Lecture notes: designing a minibinder against a VRR-NUC domain

The target is the VRR-NUC domain-containing protein from Deinococcus.

Target sequence: MDLTEAETEAQISDILIRHGWYPVKTDAALVIRGRGRVPRSHIPQGFPDMTYLLALSGTPLCLAALVETKTVTGKLSDAQTAKHAELRDLYGIRTHVLREPAQALALVGEGRRVVGLLRDRQQGRGP

Starting design, a 63-residue minibinder: MEDIVFAHFTKDEELLKEAKEMAKEFRKKNSPKYKVRSLEVKDSDGNTIFFFSVKPKTKKELQ

Structure prediction before any mutation:
Amino acid sequence: MDLTEAETEAQISDILIRHGWYPVKTDAALVIRGRGRVPRSHIPQGFPDMTYLLALSGTPLCLAALVETKTVTGKLSDAQTAKHAELRDLYGIRTHVLREPAQALALVGEGRRVVGLLRDRQQGRGP
Amino acid sequence: MEDIVFAHFTKDEELLKEAKEMAKEFRKKNSPKYKVRSLEVKDSDGNTIFFFSVKPKTKKELQ
Repeated sequence: MDLTEAETEAQISDILIRHGWYPVKTDAALVIRGRGRVPRSHIPQGFPDMTYLLALSGTPLCLAALVETKTVTGKLSDAQTAKHAELRDLYGIRTHVLREPAQALALVGEGRRVVGLLRDRQQGRGP
Repeated sequence: MEDIVFAHFTKDEELLKEAKEMAKEFRKKNSPKYKVRSLEVKDSDGNTIFFFSVKPKTKKELQ
């Protein structure tokens, strides 16, 4: 049987946590407030459900991976599709749609690459 | 430099200010060849995530 979305997300998080990434839940939530519905936070509708952060030693920055988890057959909602396009086109922020836990290993590899690039510059081996 | 998305995650306004200054310095130093854009969101716990992306400019953008 295929994993549920929640099971897939949990296994992706487990893989990333084991490789040093910190998970932040960045999904939008709506709550009743006063006379209308408002987001629980300032996270925009359609924003990827999870943002995984890898600390970059020697800086106050992290590498970020914005991840929407879907089942094997799951589809992005219209809001998700639009927000992912906005993040990409207006802000240069790539999103990732992951459907299998093993796909998290690509993010692990990217993290190691970026960390290596920064380490090389700090040691003066890069240009 | 390839497409990279950096982030800073904090409730501390001074650390957030430091991250924003780093992004400005990075843009200033690299703006001839790279496009740097930013986005700020807040989670339900009051933390700020400040994203900034770095992407090589296209040939058109360099003209």

All structures and binding effects here are computed, read from modelled interfaces and not measured in a laboratory.

The first mutant carries one edit, p.Phe6Met, on the starting design, which serves as the incumbent. It is predicted to bind far more weakly, so the incumbent keeps Phe6. This residue sits on the binder's first strand, where its aromatic ring packs against Leu56 and Leu61 of the target. With methionine there, the model finds no dependable placement for the binder. Both side chains are nonpolar, so greasiness alone does not account for the result; the loss of a flat, rigid ring may.

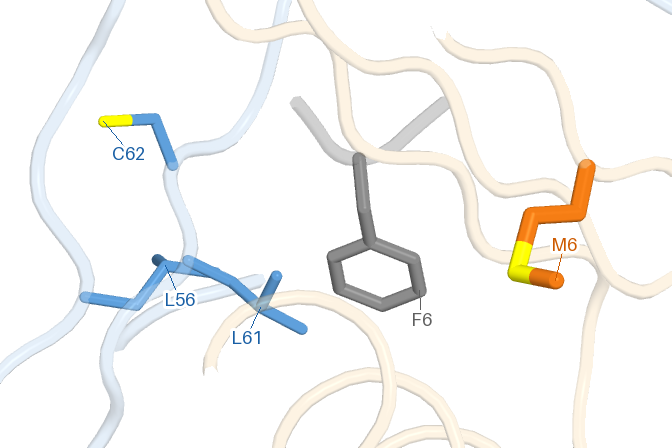
Close-up of p.Phe6Met laid onto the earlier design's pose, with the old side chain in gray, the new one in orange, and target residues Leu56, Leu61 and Cys62 in blue. In every panel, a dashed line is a polar contact in that particular model; the text goes by what most predictions agree on, which may be fewer bonds.

The next mutant combines p.His8Ile + p.Asp43Asn + p.Ser53Phe. The calculation strongly disfavors it, and none of the three edits is kept. In the incumbent, the side chain of His8 on strand 1 hydrogen-bonds to the backbone of target Pro60, and that of Ser53 on strand 3 does the same with the backbone of target Tyr91. Asp43, on strand 2, makes only light contact with the target's Val24 and Ile43. No reliable pose emerges for the mutant. Isoleucine and phenylalanine have no side-chain group that can hydrogen-bond, which probably costs both of those links, though the three edits cannot be judged separately.

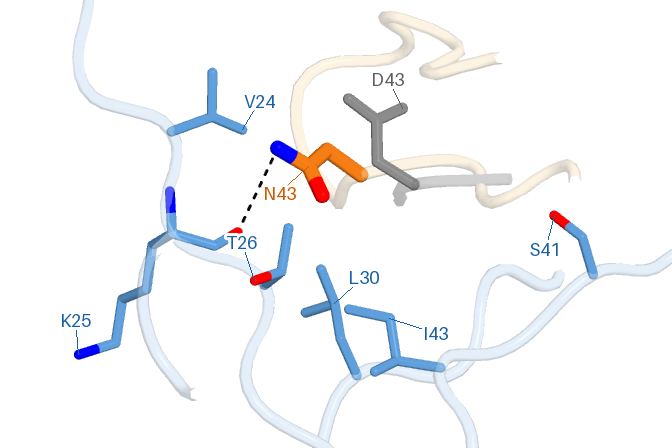
Close-up of p.Asp43Asn near target residues Val24, Lys25, Thr26, Leu30, Ser41 and Ile43.

Now consider p.His8Tyr + p.Phe52Gln + p.Ser53Asn. This mutant scores far below the incumbent, which stays unchanged. Positions 8 and 53 again start from their hydrogen bonds to the target's backbone, while Phe52, on strand 3, packs on target Leu61. The modelled complex is once more too uncertain to show what replaces these contacts. Polar glutamine is a plausible poor match for greasy Leu61, but tyrosine and asparagine can both hydrogen-bond, so the contacts leave their part in the result unexplained.

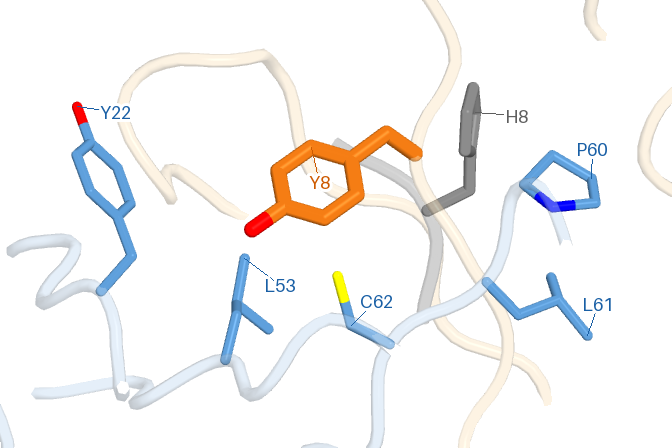
Close-up of p.His8Tyr laid onto the earlier design's pose, with target residues Tyr22, Leu53, Pro60, Leu61 and Cys62.

The following mutant is p.His8Phe + p.Phe51His + p.Ser53Asn. Its modelled interface deteriorates severely, and the incumbent stands. Phe51, on strand 3, is the binder's broadest hydrophobic contact, lying against Phe47, Thr51, Ala64, Leu66 and Ile93 of the target. No trustworthy pose is available for the mutant. Placing a more polar histidine among mostly nonpolar neighbors likely hurts, but positions 8 and 53 change too, so the blame cannot be assigned.

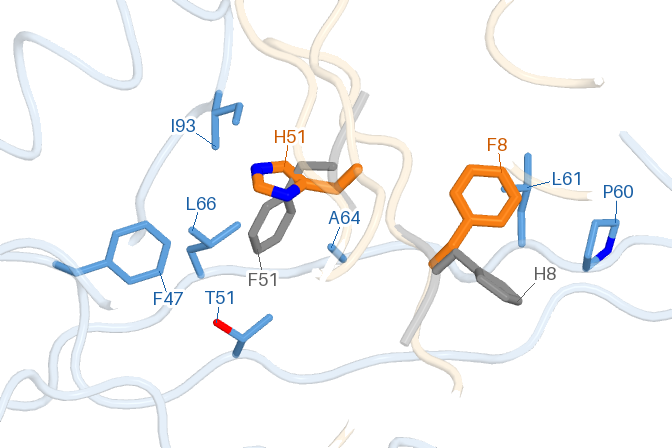
Close-up of p.Phe51His and p.His8Phe laid onto the earlier design's pose, with target residues Phe47, Thr51, Pro60, Leu61, Ala64, Leu66 and Ile93.

A single edit comes next, p.Met22Tyr. Predicted binding is improved, and Tyr22 joins the incumbent. The position lies on the binder's helix, where methionine packs on Pro60 and Leu61 of the target, and tyrosine covers the same two residues. Since the list of contacts does not change, the gain must lie in their quality; an aromatic ring often stacks well on proline, which may be the reason.

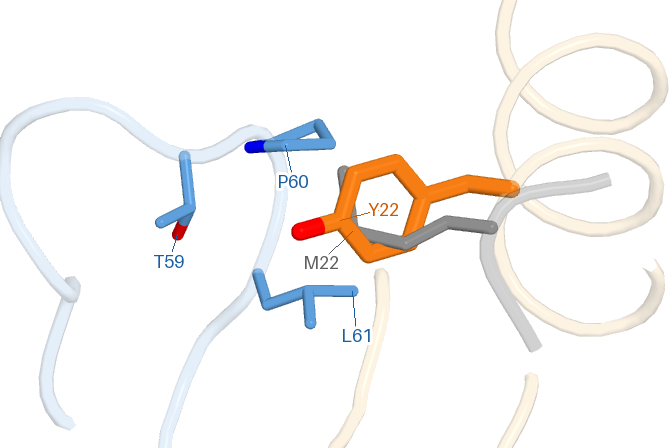
Close-up of p.Met22Tyr beside target residues Thr59, Pro60 and Leu61.

Another single edit, p.Phe51Leu, is predicted to bind more tightly or more weakly than the Tyr22 incumbent? The calculation says more weakly, and Phe51 remains. Leucine still packs on target Leu66 and Ile93 but no longer reaches Phe47, Thr51 or Ala64, although the binder's Val5 picks up packing on Ala64. Leucine is nonpolar too, so the likely shortfall is size: it is too small to fill the space the ring occupies.

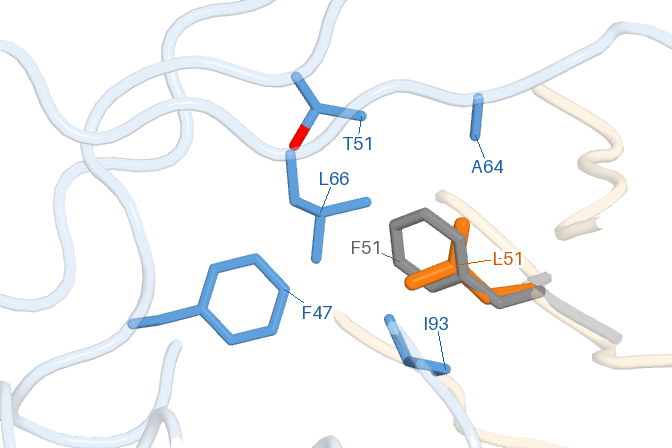
Close-up of p.Phe51Leu among target residues Phe47, Thr51, Ala64, Leu66 and Ile93.

The next mutant joins p.Asp3Ser + p.Val5Thr + p.His8Asn. It scores above the incumbent, and all three edits are carried forward. Asp3, in the loop before strand 1, has no lasting contact with the target; Ser3 hydrogen-bonds through its side chain to the backbone of Gly92 and through its own backbone to Arg94. Thr5 keeps the backbone pairing with target Ala64 and packs on Ala64 and Ile93. Asn8 retains the side-chain bond to the backbone of Pro60. Some packing disappears, namely Phe6 on Leu61 and Val41 on Phe47. The new bonds from Ser3 are the clearest candidate for the gain, but the edits arrive together and no one of them can claim it.

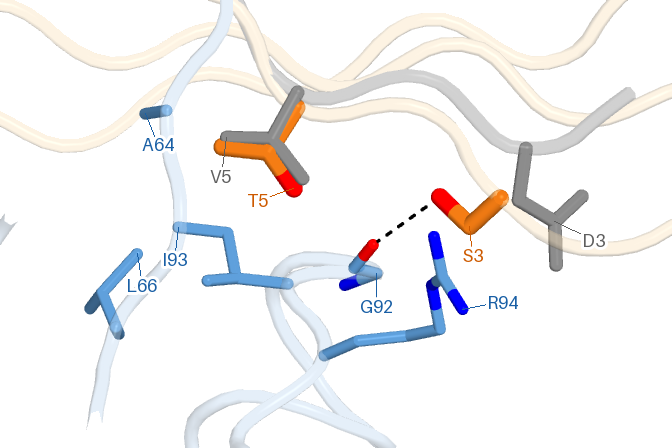
Close-up of p.Val5Thr and p.Asp3Ser with target residues Ala64, Leu66, Gly92, Ile93 and Arg94.

On this incumbent, p.Ala7Ser + p.Tyr22Ala + p.Arg37Gln is tried. It is predicted to bind far more weakly, and none of it is retained. Ser7 preserves the backbone pairing of strand 1 with target Cys62. Tyr22 packs on Thr59, Pro60 and Leu61 of the target, whereas Ala22 touches only Leu61. Arg37, on strand 2, hydrogen-bonds to the backbone of Asp89 and packs on Leu90 and Tyr91; Gln37 bonds instead to the backbone of Leu90 and Gly92 and packs on Tyr91 alone. Alanine's small size plausibly explains part of the loss, but the trio does not isolate it.

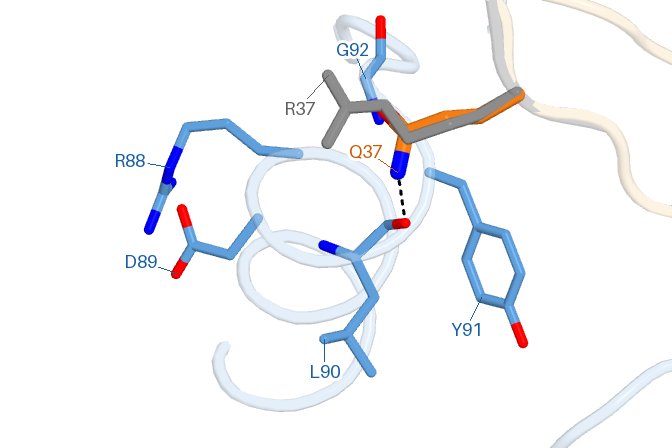
Close-up of p.Arg37Gln with target residues Arg88, Asp89, Leu90, Tyr91 and Gly92.

Next is p.Ser3Gly + p.Ile4Met + p.Ala7Ser. The calculation disfavors it by a wide margin, so the incumbent is untouched. Ser3 brings its two hydrogen bonds, Ile4 only grazes target Leu63, and Ala7 pairs with Cys62 through the backbone. The mutant yields no dependable pose. Glycine has no side chain, so the side-chain bond from position 3 to Gly92 cannot form, which may contribute.

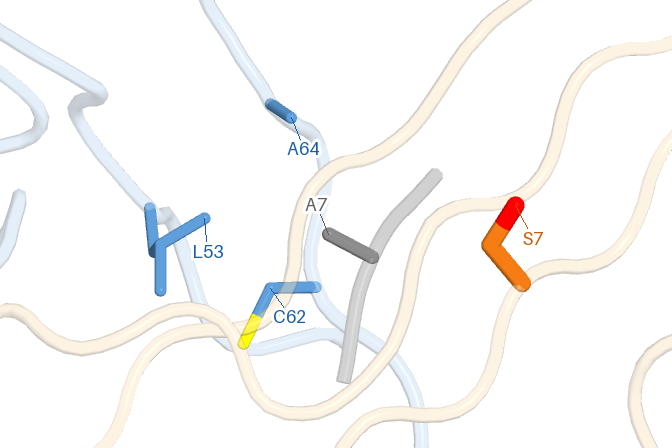
Close-up of p.Ala7Ser laid onto the earlier design's pose, with target residues Leu53, Cys62 and Ala64.

The mutant p.Glu25Asp leaves predicted binding essentially unchanged, and the edit is not adopted. Position 25 is on the helix and has no steady contact with the target before or after. The edit also keeps the negative charge, so a neutral outcome is unsurprising.

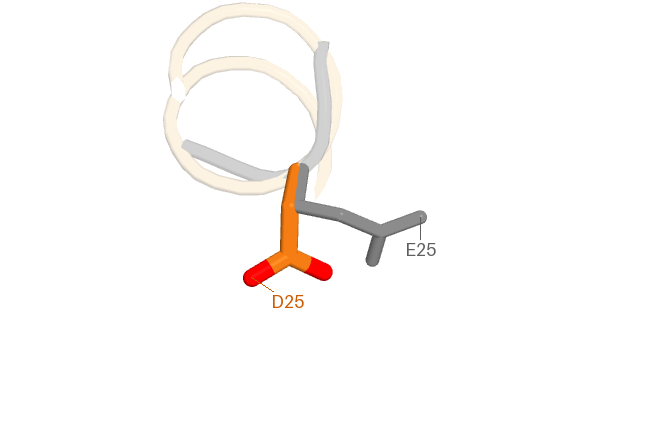
Close-up of p.Glu25Asp, where no target residue is close enough to be drawn.

Three edits follow, p.Ile4Thr + p.Tyr22Val + p.Ser53Gln. The modelled interface deteriorates greatly, and the incumbent keeps all three original residues. Thr4 grazes target Leu63 just as isoleucine does. Val22 holds Pro60 and Leu61 but loses Thr59. Gln53 swaps the bond to the backbone of Tyr91 for one to the backbone of Gly92, and packs on Gly92 and Ile93. The whole binder shifts, and Ser3 loses both its hydrogen bonds while Arg37 loses its bond to the backbone of Asp89. Glutamine's greater length may help push the binder out of place, though the combination leaves this open.

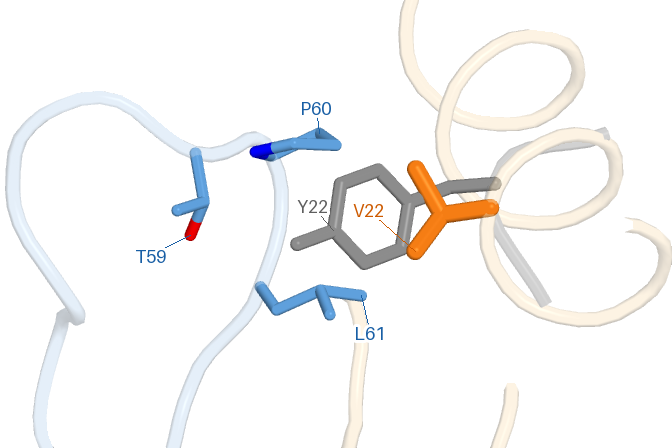
Close-up of p.Tyr22Val beside target residues Thr59, Pro60 and Leu61.

The mutant p.Glu2Ala + p.Ala19Ile + p.Leu39Arg scores below the incumbent, which is retained. Glu2 has a salt bridge with target Arg94 that alanine cannot make. Ile19, on the helix, brushes Pro60 and Leu61 as lightly as alanine does. Leu39, on strand 2, packs on Tyr91 and Ile93; Arg39 gains a salt bridge with Glu86 and a hydrogen bond to Tyr91, but gives up Ile93 and comes near the like-charged Lys83. Losing the charge pair at position 2 is a likely cost, although Arg39 may add its own.

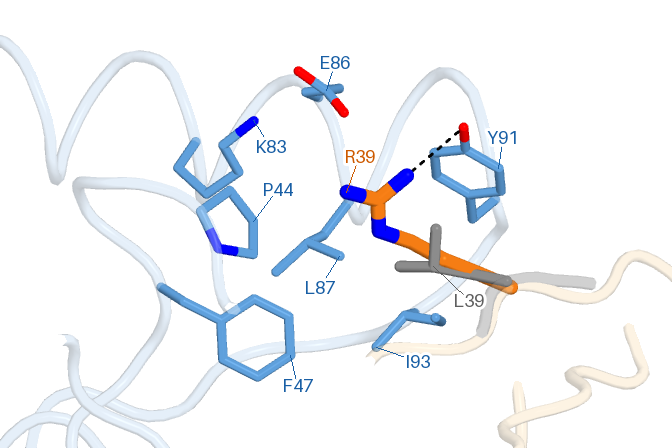
Close-up of p.Leu39Arg with target residues Pro44, Phe47, Lys83, Glu86, Leu87, Tyr91 and Ile93.

With p.Thr5Trp + p.Arg37Glu + p.Ser44Trp, predicted binding is sharply reduced, and no edit is kept. Thr5 and Arg37 both hold established places against the target, whereas Ser44, in the loop after strand 2, only skims target Arg40 and Ser41. The model offers no reliable pose. Two bulky tryptophans and a reversed charge are a great deal to absorb at once, and which matters most is unresolved.

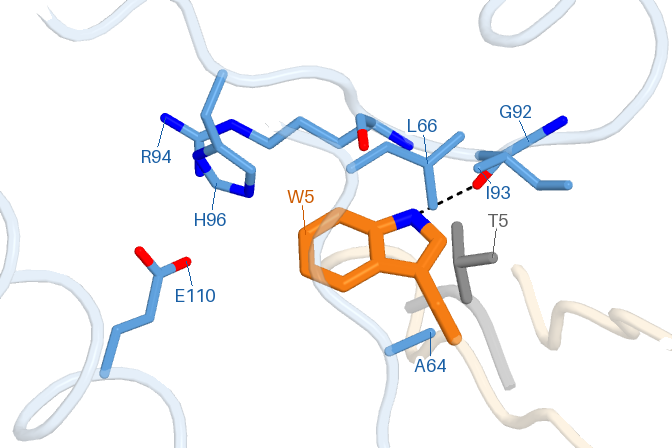
Close-up of p.Thr5Trp with target residues Ala64, Leu66, Gly92, Ile93, Arg94, His96 and Glu110.

In the mutant p.Glu18Gln + p.Tyr22Phe + p.Ile49Val, binding is predicted to be weaker, and the incumbent remains. Phe22 packs on the same Thr59, Pro60 and Leu61 as tyrosine. Gln18 loses a faint touch on Pro60, and Val49, on strand 3, loses faint touches on Val24 and Thr26. Phenylalanine lacks tyrosine's hydroxyl, which may matter, but these small contact changes do not settle the question.

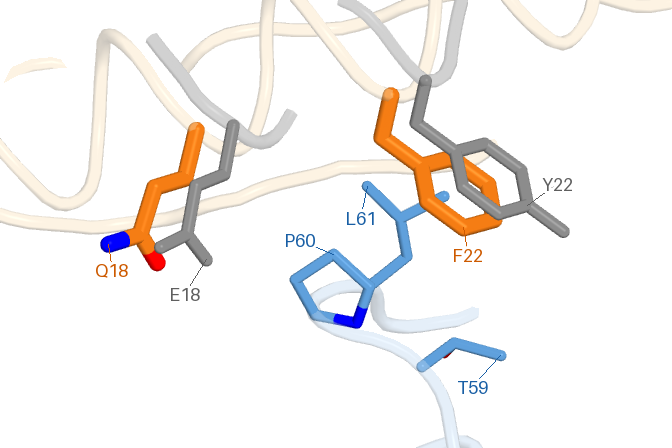
Close-up of p.Tyr22Phe and p.Glu18Gln with target residues Thr59, Pro60 and Leu61.

The single edit p.Asp43Met scores level with the incumbent and is not carried forward. Asp43 lightly touches target Arg40 and Ser41, while Met43 packs on Val24 and Ile43. Phe6 also regains packing on Leu61, and Val41 on Phe47. A nonpolar side chain suits these neighbors, yet the added contacts bring no predicted gain, and nothing in them shows why.

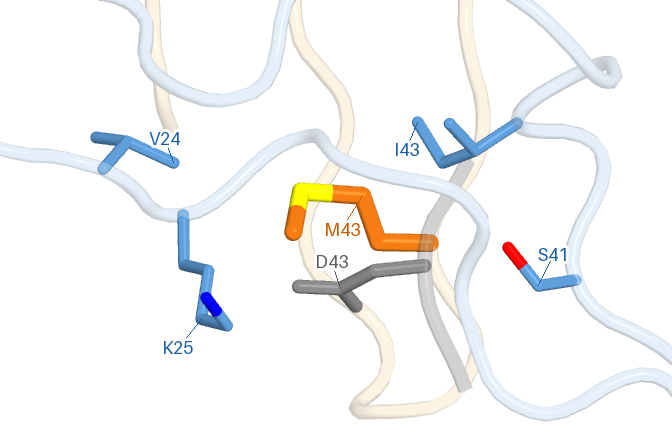
Close-up of p.Asp43Met with target residues Val24, Lys25, Ser41 and Ile43.

Predicted binding is likewise unchanged by p.Val41Leu, and the incumbent keeps valine. On strand 2, Val41 packs on target Ile43; the larger leucine also reaches Pro44 and Phe47. Meanwhile Ser3 loses its backbone bond to Arg94, which may offset the extra packing.

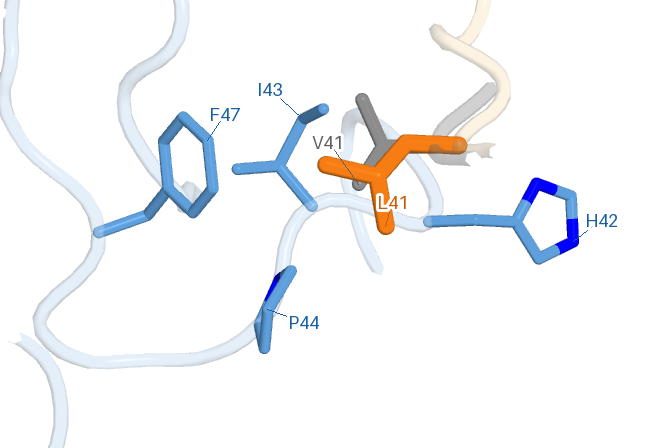
Close-up of p.Val41Leu with target residues His42, Ile43, Pro44 and Phe47.

Then comes p.Phe9Tyr + p.Tyr22Phe + p.Lys42Arg, which is predicted to bind far more weakly, leaving the incumbent as it is. Phe9, on strand 1, packs on the target's own Tyr22, Val24 and Leu53. Lys42, on strand 2, pairs through its backbone with target His42. No dependable pose survives. The added hydroxyl at position 9 may fit poorly in a largely nonpolar patch, but the three edits remain entangled.

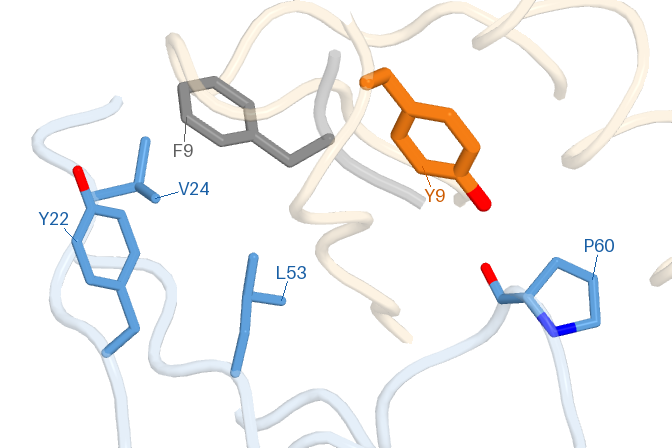
Close-up of p.Phe9Tyr laid onto the earlier design's pose, with target residues Tyr22, Val24, Leu53 and Pro60.

The next mutant is p.Lys42Gly + p.Asp43Met + p.Phe52Met. The calculation favors it over the incumbent, and all three edits are adopted. Gly42 pairs through its backbone with target Ile32 instead of His42. Met43 packs on Val24 and Leu30, and Met52 stays on Leu61 as phenylalanine does. Elsewhere, Phe6 gains packing on Leu61 and Cys62, and Glu13 on the helix forms a salt bridge with Arg35, while Phe51 lets go of Ala64. Because Met43 alone makes no difference on the earlier incumbent, the gain probably depends on its partners, but the data do not say which.

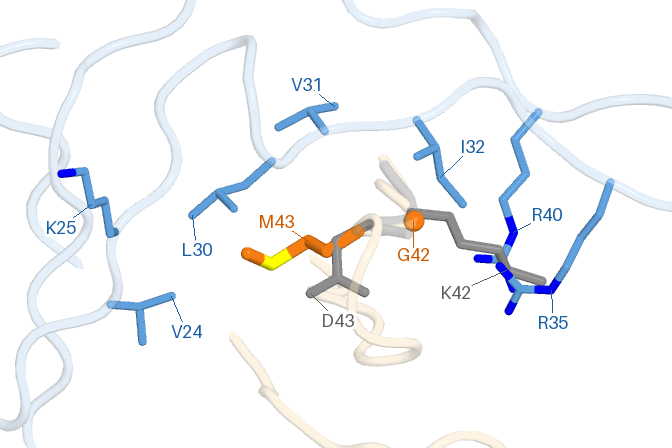
Close-up of p.Asp43Met and p.Lys42Gly with target residues Val24, Lys25, Leu30, Val31, Ile32, Arg35 and Arg40.

This mutant is the best design overall, and it is predicted to bind far more tightly than the starting design. It carries p.Asp3Ser + p.Val5Thr + p.His8Asn + p.Met22Tyr + p.Lys42Gly + p.Asp43Met + p.Phe52Met.

Final design: MESITFANFTKDEELLKEAKEYAKEFRKKNSPKYKVRSLEVGMSDGNTIFFMSVKPKTKKELQ

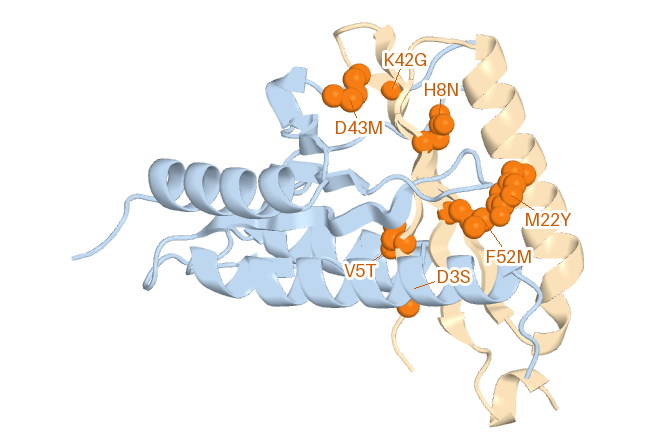
The whole final complex, with the target in pale blue, the binder in pale orange, and the side chains that differ from the start as orange spheres.

What does this target want from a binder? The predictions favor aromatic side chains at the hydrophobic core of the interface. Phe6 and Phe51 have the firmest support, since methionine at 6 and leucine at 51 each lower the score on their own. Phe9 probably belongs with them, though tyrosine there is tried only in company. On the helix, Tyr22 is favored over methionine directly; alanine, valine and phenylalanine all appear in weaker-scoring combinations.

Around that core, the target's exposed backbone calls for small polar side chains. Ser3 and Asn8 come in with a favorable trio, and Ser53 holds its bond to Tyr91 while every mutant that replaces it scores far lower. Positions 8 and 53 change together in three of those, so their separate weights are unknown. Arg37 also looks worth keeping, as do Glu2, opposite Arg94, and Leu39, against Tyr91 and Ile93, though all three are tested only in groups. On strand 2, glycine at 42 and methionine at 43 are favored together with Met52, while methionine at 43 alone is neutral.

The predictions advise against shrinking or polarizing the aromatic core, against bulky residues at 5 and 44, and against serine at 7, with the last two cautions resting on combined edits only. Position 25, away from the target, tolerates a conservative change and offers little to gain.